# Side-chain swaps in a minibinder against a YlxR family protein

The target was a YlxR family protein from Candidatus Binatus sp. Its binding site combined a helix, where alanines and a leucine lay among charged residues, with a neighboring strand and loops.

Target sequence: MRRARRSRKNPRRPPPPKMREKNSIHRPQRTCVGCRAQDAKAAMIRIAVVNGHVEVDFEARRKGRGGYLHPTLECVERFVVSKVKEFKALRRKIERPERDRIAAAMKLRLDRNLKVE

The starting minibinder, 93 residues long: MNELLKKLIEEAKKSPGKPSIKEAKEKVKELREKFKNNKEAQELAKIYEELVKKKNPKNVYMFQIFLAGGFPPEYSKEELKEIIEYFEKQLKQ

The predicted pose of the binder on its target:
């Protein structure tokens, strides 16, 4: 019986820089804080920790830790009633009043942000 | 009537969450410091601060929803003007 230990023994050089217009850059994956499915960042709205509280970062311009949430009513409502103790992407709890404010802000903007199609 | 304003009022009625006064004060400071050359930002900062001082939690909460995505750019000047006028009217109550 032999152990497969290949992953432990291989400190390797980072891969070389990729070419221009990398499709992987346009498809980074994140977990939705509502439905918990993985999806492209471009399909979701960022929420970010700003000065100790969470804000909706519609243009993804805020510095700091960020989570992602699908701009759909279903995912917004799942986020509001979430039983998650700590959102790993944000490394913090988000208490119900804070989730309510985020949800309201998302709902305020849904038609404007989803009319692209 | 402004569709943005209608929806803001509707959302605040459905979920009148508890406003955070600390967040409101931090947003006022952000508007004043980072957008000092933007007339609308200065008007919003003044109104928001007055809503906080008068301890009007419903309108502070509505304002927090309105600004939760940051300032600006998804609002037209006409939309911003109607929002500003609405909140100025609320200060008189």
């Amino acid at each position: 019986m032999r152990r497969a230990r290949r992953s432990r023994k291989n400190p390797r050089r980072p891969p070389p820089p990729k070419m221009r217009e990398k499709n992987s850059i346009h498809r980074p994956q994140r977990t939705c804080v509502g439905c918990r499915a993985q999806d492209a960042k471009a399909a979701m709205i960022r929420i970010a920790v700003v000065n100790g509280h969470v804000e909706v970062d519609f243009e993804a311009r805020r510095k700091g830790r960020g989570g992602y949430l699908h701009p759909t009513l279903e995912c917004v409502e799942r986020f509001v009633v979430s039983k998650v103790k700590e959102f790993k992407a944000l490394r913090r709890k988000i208490e119900r009043p804070e989730r309510d404010r985020i949800a309201a802000a998302m709902k305020l903007r849904l038609d404007r942000n989803l009319k692209v199609e | 009537m402004n569709e943005l304003l209608k929806k803001l009022i509707e959302e605040a009625k459905k979920s009148p969450g508890k406003p955070s006064i600390k967040e409101a004060k931090e947003k006022v400071k952000e508007l004043r410091e980072k957008f000092k050359n933007n007339k609308e930002a200065q008007e919003l900062a003044k109104i928001y601060e007055e809503l906080v001082k008068k301890k009007n939690p419903k309108n502070v909460y509505m304002f927090q929803i309105f600004l939760a995505g940051g300032f600006p750019p998804e609002y037209s000047k006409e939309e911003l003007k109607e929002i500003i006028e609405y909140f100025e009217k609320q200060l008189k109550q």

No binder described here was made or assayed; all structures and binding effects were computed. Each mutant was built on the best design so far, called the template, and compared with it. Swaps always refer to binder residues, and they were carried forward only when a mutant became the template.

1. S15K changed a loop serine that grazed target D100, and F66Q changed a helix 4 phenylalanine with no steady target contact. In the prediction, this mutant behaved as a severely compromised binder. It had no reliable position on the target. Losing the aromatic ring may have weakened the binder's own packing, but neither swap was tried alone.

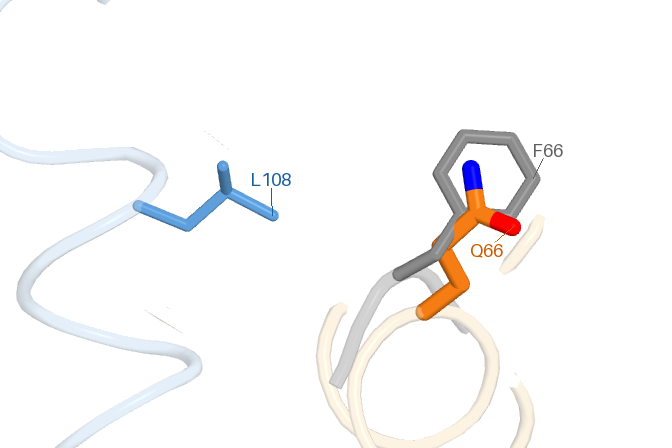
F66Q laid onto the template's pose near target L108, with the old side chain gray, the new one orange and target residues blue. Each close-up shows one of several predicted models, with close polar atoms joined by dashes; only those that persist from model to model count as bonds in the text.

2. G70L added a side chain to a loop glycine that lightly touched target V56. The swap was predicted to leave the binder less able to bind. No clear binding arrangement emerged. Glycine fits tight spaces and unusual backbone angles, and this loop may have needed either property.

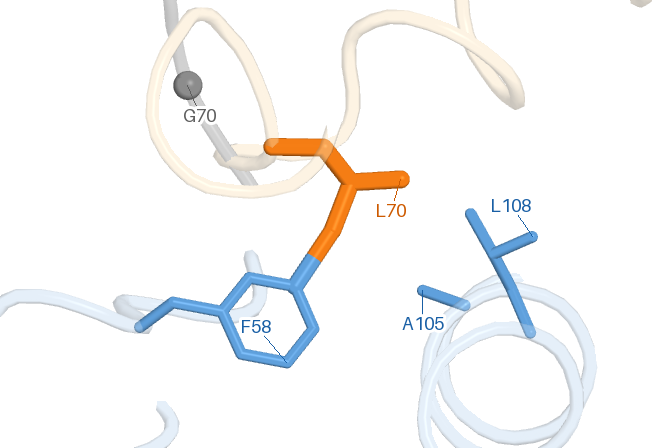
G70L with target F58, A105 and L108.

3. Y61F and Q64Y altered helix 4, where Y61 rested against target R101 and Q64 brushed it. Basically, the pair pushed predicted binding far downward. The complex was too uncertain to interpret, though a lost hydroxyl or crowding by a second ring could have been responsible.

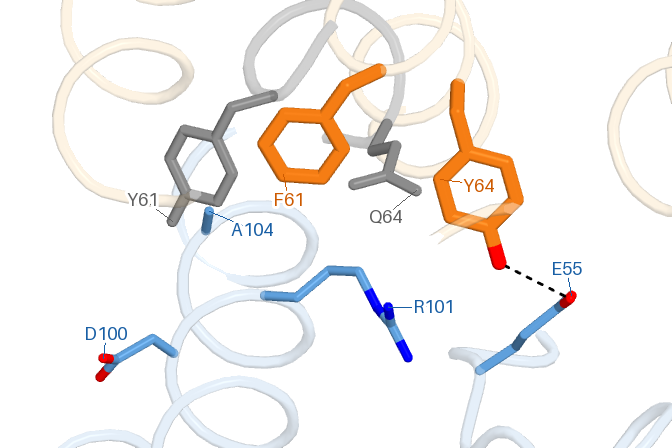
Y61F and Q64Y with target E55, D100, R101 and A104.

4. L4Y replaced a helix 1 leucine that lay against target L108. Against the target, the modelled mutant performed worse than the template. Its placement was unresolved. Two leucines make a natural nonpolar pair, and the larger, more polar tyrosine perhaps fitted less neatly.

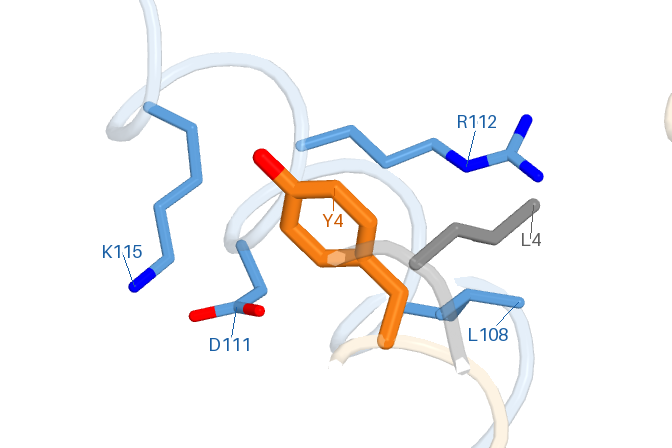
L4Y with target L108, D111, R112 and K115.

5. Y75L replaced a loop tyrosine that skimmed target L108, R109 and R112. Provided this swap was present, the binder's hold was expected to tighten greatly, and the mutant became the template. L75 kept only a faint contact with target R112, while binder E74 stopped packing against target R109. These contacts did not explain the gain; possibly a smaller side chain let the loop settle more comfortably.

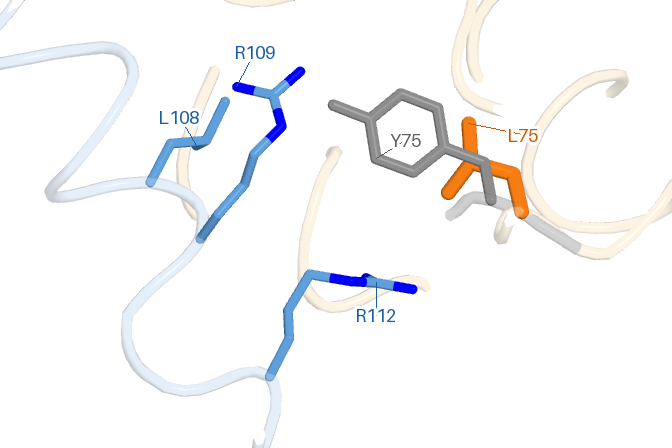
Y75L with target L108, R109 and R112.

6. L4N and F66V changed the leucine beside target L108 and a phenylalanine that, in this template, made a backbone hydrogen bond to target R109. Per the model, binding moved sharply downward. No dependable complex formed. Asparagine is a poor partner for leucine, and valine fills less space than phenylalanine, so either swap could have cost nonpolar packing.

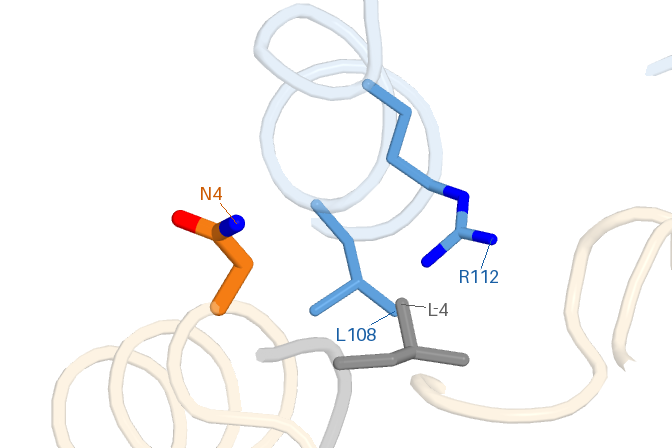
L4N laid onto the template's pose, with target L108 and R112.

7. K22E reversed a helix 2 charge at the fringe of target N51, and A68V enlarged a helix 4 alanine whose backbone hydrogen-bonded to that of target V56. The computed mutant behaved as a much poorer binder. Its orientation was uncertain. Backbone pairing requires a close approach, which branched valine may have obstructed, although the charge reversal could also have mattered.

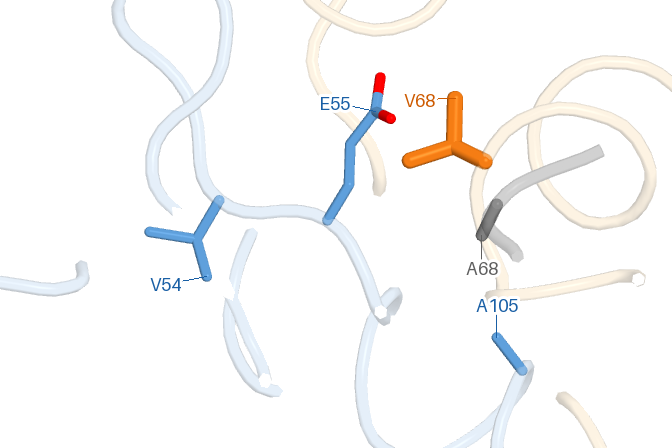
A68V laid onto the template's pose, with target V54, E55 and A105.

8. L67E and A68K put charges on neighboring helix 4 positions, one grazing target R109 and the other paired with the backbone of target V56. Together they were predicted to leave the binder far less able to bind. No trustworthy contacts could be read. Burying charge is costly, and a long lysine may have lacked room, but its effect could not be separated from the glutamate's.

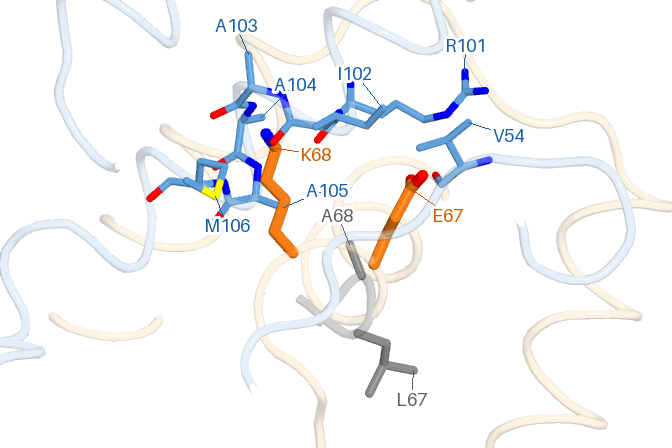
L67E and A68K laid onto the template's pose, with target residues including V54, R101 and A105.

9. L8F enlarged a helix 1 leucine that nestled against target L108. In short, it drove predicted binding steeply downward. F8 made no lasting contact with the target. Both side chains are hydrophobic, so the likely problem was shape: a rigid ring cannot always occupy a leucine's place.

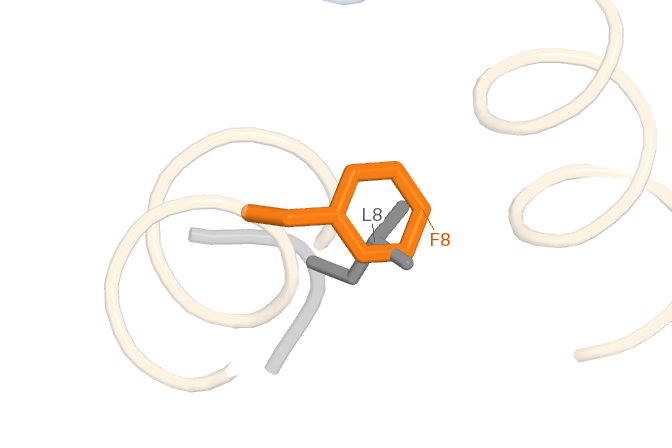
L8F, with the template laid onto the mutant's pose.

10. P19L replaced a loop proline that brushed target R101, and A68I replaced the alanine bonded to the backbone of target V56. Against the target, this mutant was predicted to perform far worse than the template. It found no convincing position. Valine, lysine and isoleucine at binder position 68 had all accompanied large losses, suggesting limited room, though each came with a second swap.

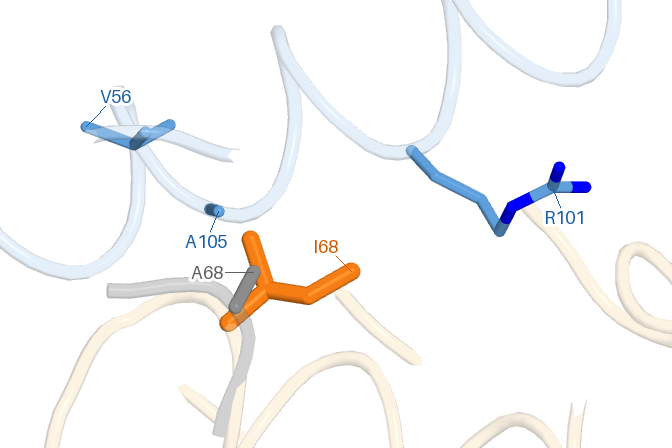
A68I laid onto the template's pose, with target V56, R101 and A105.

11. E30K reversed a helix 2 glutamate that formed a salt bridge with target R62 but also sat near the like charge of target E55. With this swap present, the binder's hold was expected to loosen greatly. The lysine's contacts could not be established. Repulsion from target R62 may have outweighed any attraction to target E55.

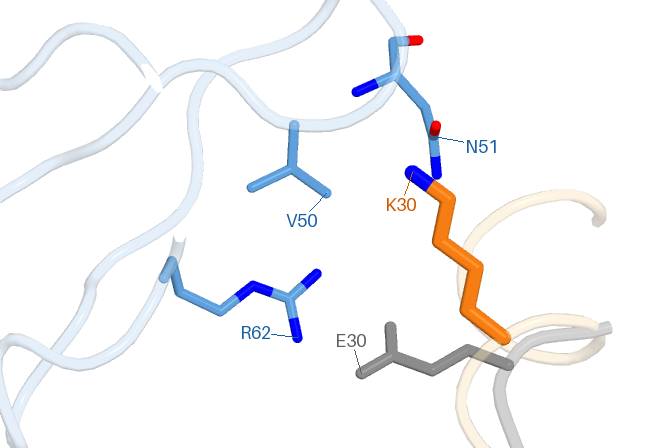
E30K laid onto the template's pose, with target V50, N51 and R62.

12. F35Y changed a loop residue without a consistent target contact, and Q64M changed a helix 4 glutamine that now leaned on target R101. Per the model, binding fell far below the template's. The binding geometry was unclear. Methionine lacks the polar tip that may have suited the arginine, while the added tyrosine hydroxyl could have disturbed the binder itself.

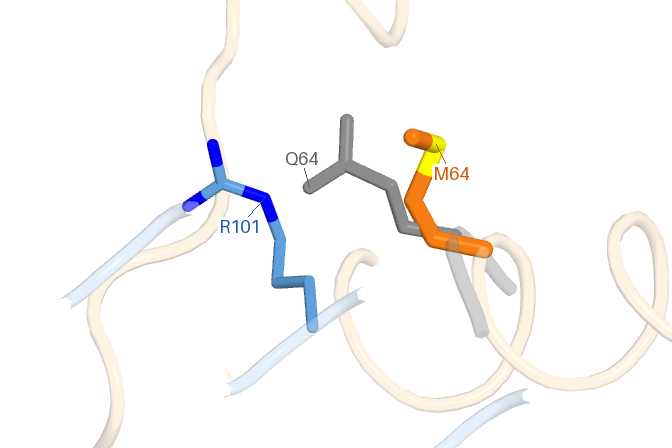
Q64M laid onto the template's pose, with target R101.

13. K27Y and E30D both altered helix 2. Binder K27 formed a salt bridge with target E55 while lying near positive target R62; binder E30 bridged to that arginine while lying near negative target E55. In the prediction, the mutant behaved as a greatly improved binder, and it became the template, retaining Y75L. Y27 packed against target H53 and hydrogen-bonded to target E55, while D30 both packed against and hydrogen-bonded to target N51. The binder also shifted: its G69 and G70 gained backbone hydrogen bonds to target R109, and its F71 settled onto target L108. Trading conflicting charges for ring packing and hydrogen bonds probably helped, but the credit belonged to the pair.

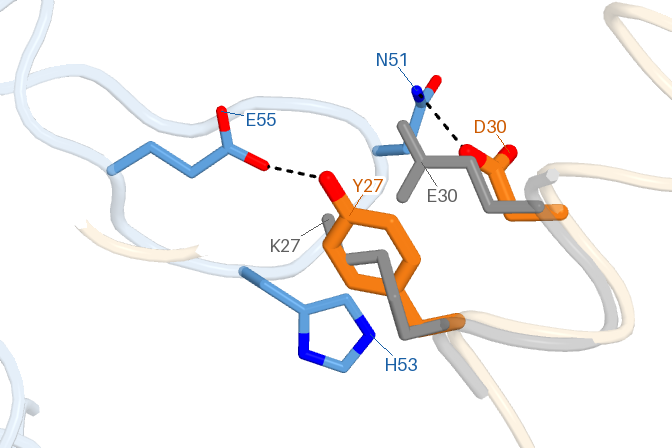
K27Y and E30D with target N51, H53 and E55, the earlier template laid onto the mutant's pose.

14. L75W placed tryptophan at the loop position that just reached target R112. This was predicted to leave the binder much less able to bind. W75 packed against target L108 and R109, but binder K7 lost its packing with target D111, binder I65 its packing with target A105, and binder G70 its hydrogen bond to target R109. The ring seemingly bought local contact at the expense of the wider fit, consistent with leucine also outranking tyrosine here.

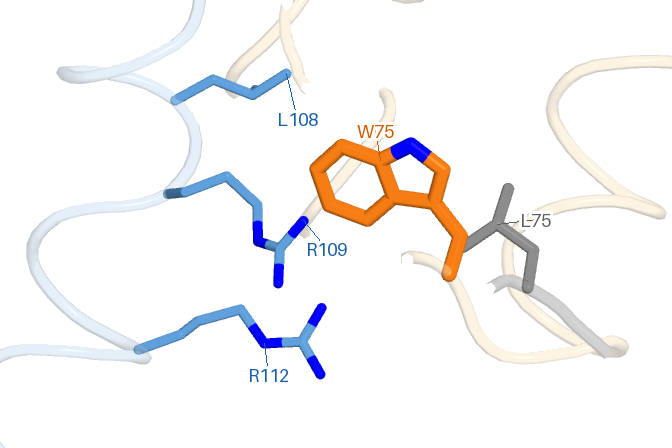
L75W with target L108, R109 and R112.

15. I65W enlarged the helix 4 isoleucine covering target A104 and A105, and G70V replaced the glycine hydrogen-bonded to target R109. Basically, these swaps sent modelled binding far downward. No well-defined complex resulted. Tryptophan may have held the helices apart, or valine may have strained the loop, as leucine perhaps had earlier.

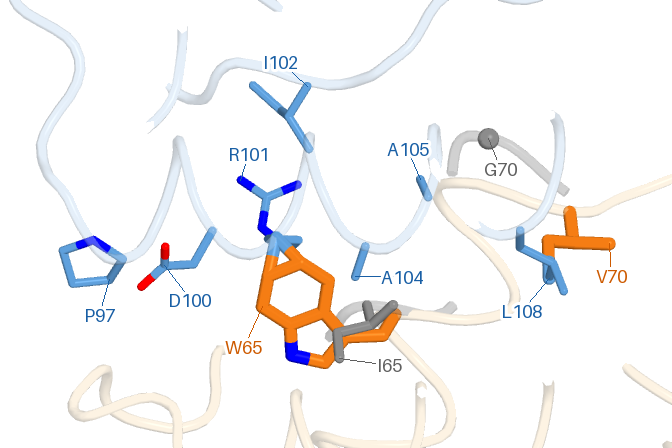
I65W and G70V with target residues including R101, A104, A105 and L108.

16. P16Y replaced a loop proline in marginal contact with target D100. The mutant's computed performance against the target was far worse than the template's. It could not be placed reliably. So slight a contact hardly explained the loss; proline's restraint on the loop after helix 1 may have mattered more.

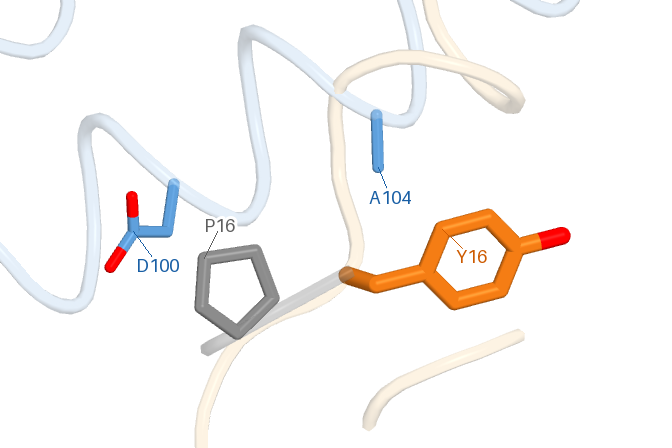
P16Y laid onto the template's pose, with target D100 and A104.

17. P19I changed the nearby proline, which lightly touched target R101. With isoleucine there, the binder's hold was expected to loosen markedly. The new contacts were uncertain. The likely cost was loop shape, next to binder K18 and its backbone hydrogen bond to target R101. This result also cautioned against blaming A68I alone in mutant 10.

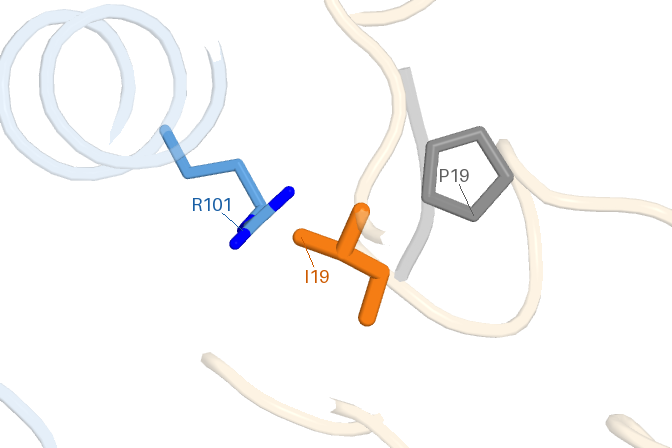
P19I laid onto the template's pose, with target R101.

18. Y61R replaced the tyrosine lying against target R101, and E79R replaced a helix 5 glutamate salt-bridged to target R112. Per the model, binding moved far downward from the template. No credible arrangement was found. Each swap introduced a positive charge near a target arginine, making repulsion plausible at either site.

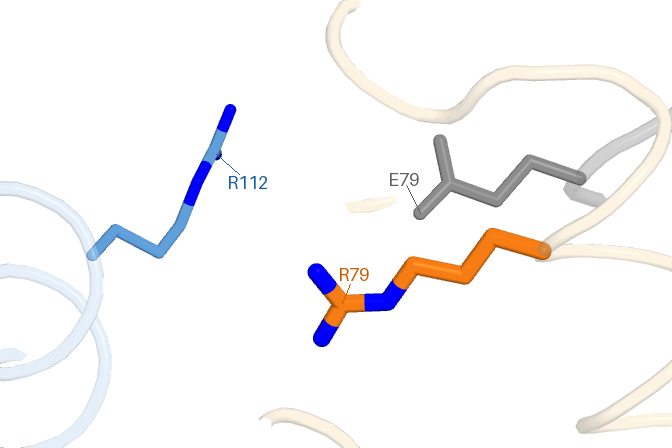
E79R with target R112.

19. Y61T exchanged that same helix 4 tyrosine, the partner of target R101, for a short polar residue. The modelled mutant behaved as a heavily compromised binder. T61 had no persistent target contact, and binder F71 lost its packing against target R112. Threonine was probably too short to replace the broad ring beside the arginine.

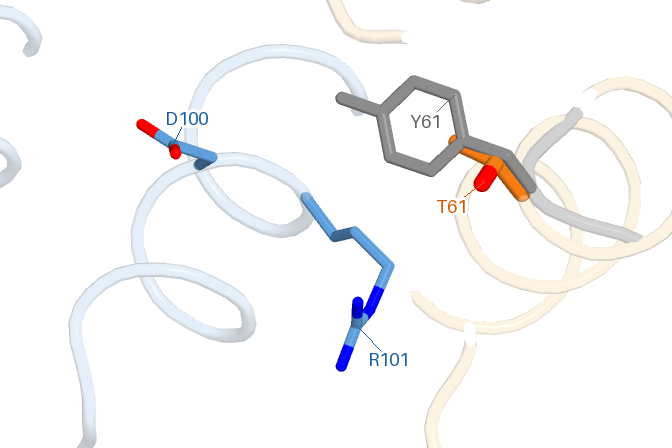
Y61T with target D100 and R101.

The best design was mutant 13, which carried K27Y, E30D and Y75L. It ranked far above the start in predicted binding, and its interface was modelled with confidence.

Final sequence: MNELLKKLIEEAKKSPGKPSIKEAKEYVKDLREKFKNNKEAQELAKIYEELVKKKNPKNVYMFQIFLAGGFPPELSKEELKEIIEYFEKQLKQ

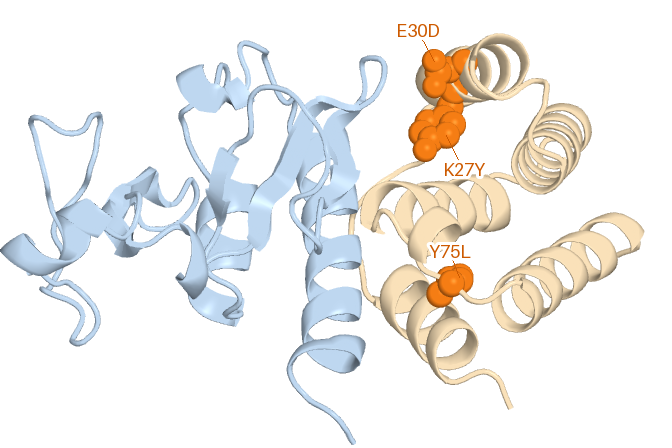
The whole final complex, with the target pale blue, the binder pale orange and side chains that differ from the start as orange spheres.

Along the target helix, the predictions favored closely fitted nonpolar side chains: binder I65 over target A104 and A105, and binder L8 and F71 against target L108. Target R101 was met by the ring of binder Y61, the polar side chain of Q64 and a salt bridge from E23. Further opposite charges surrounded this center, with binder K7, E11, E74 and E79 pairing with target D111, K107, R109 and R112, respectively.

At the target strand and its adjoining loop, the favored combination was an aromatic hydrogen-bond donor at binder position 27, facing target H53 and E55, and a short acid at binder position 30, facing target N51. Small binder residues supported the backbone hydrogen bonds, A68 with target V56, and G69 and G70 with target R109.

The predictions also favored keeping binder prolines 16 and 19, despite their slight contacts. They disfavored aromatic rings in place of leucine at binder positions 4, 8 and 75, lysine at 30, threonine at 61, and added bulk at 70 and probably 68.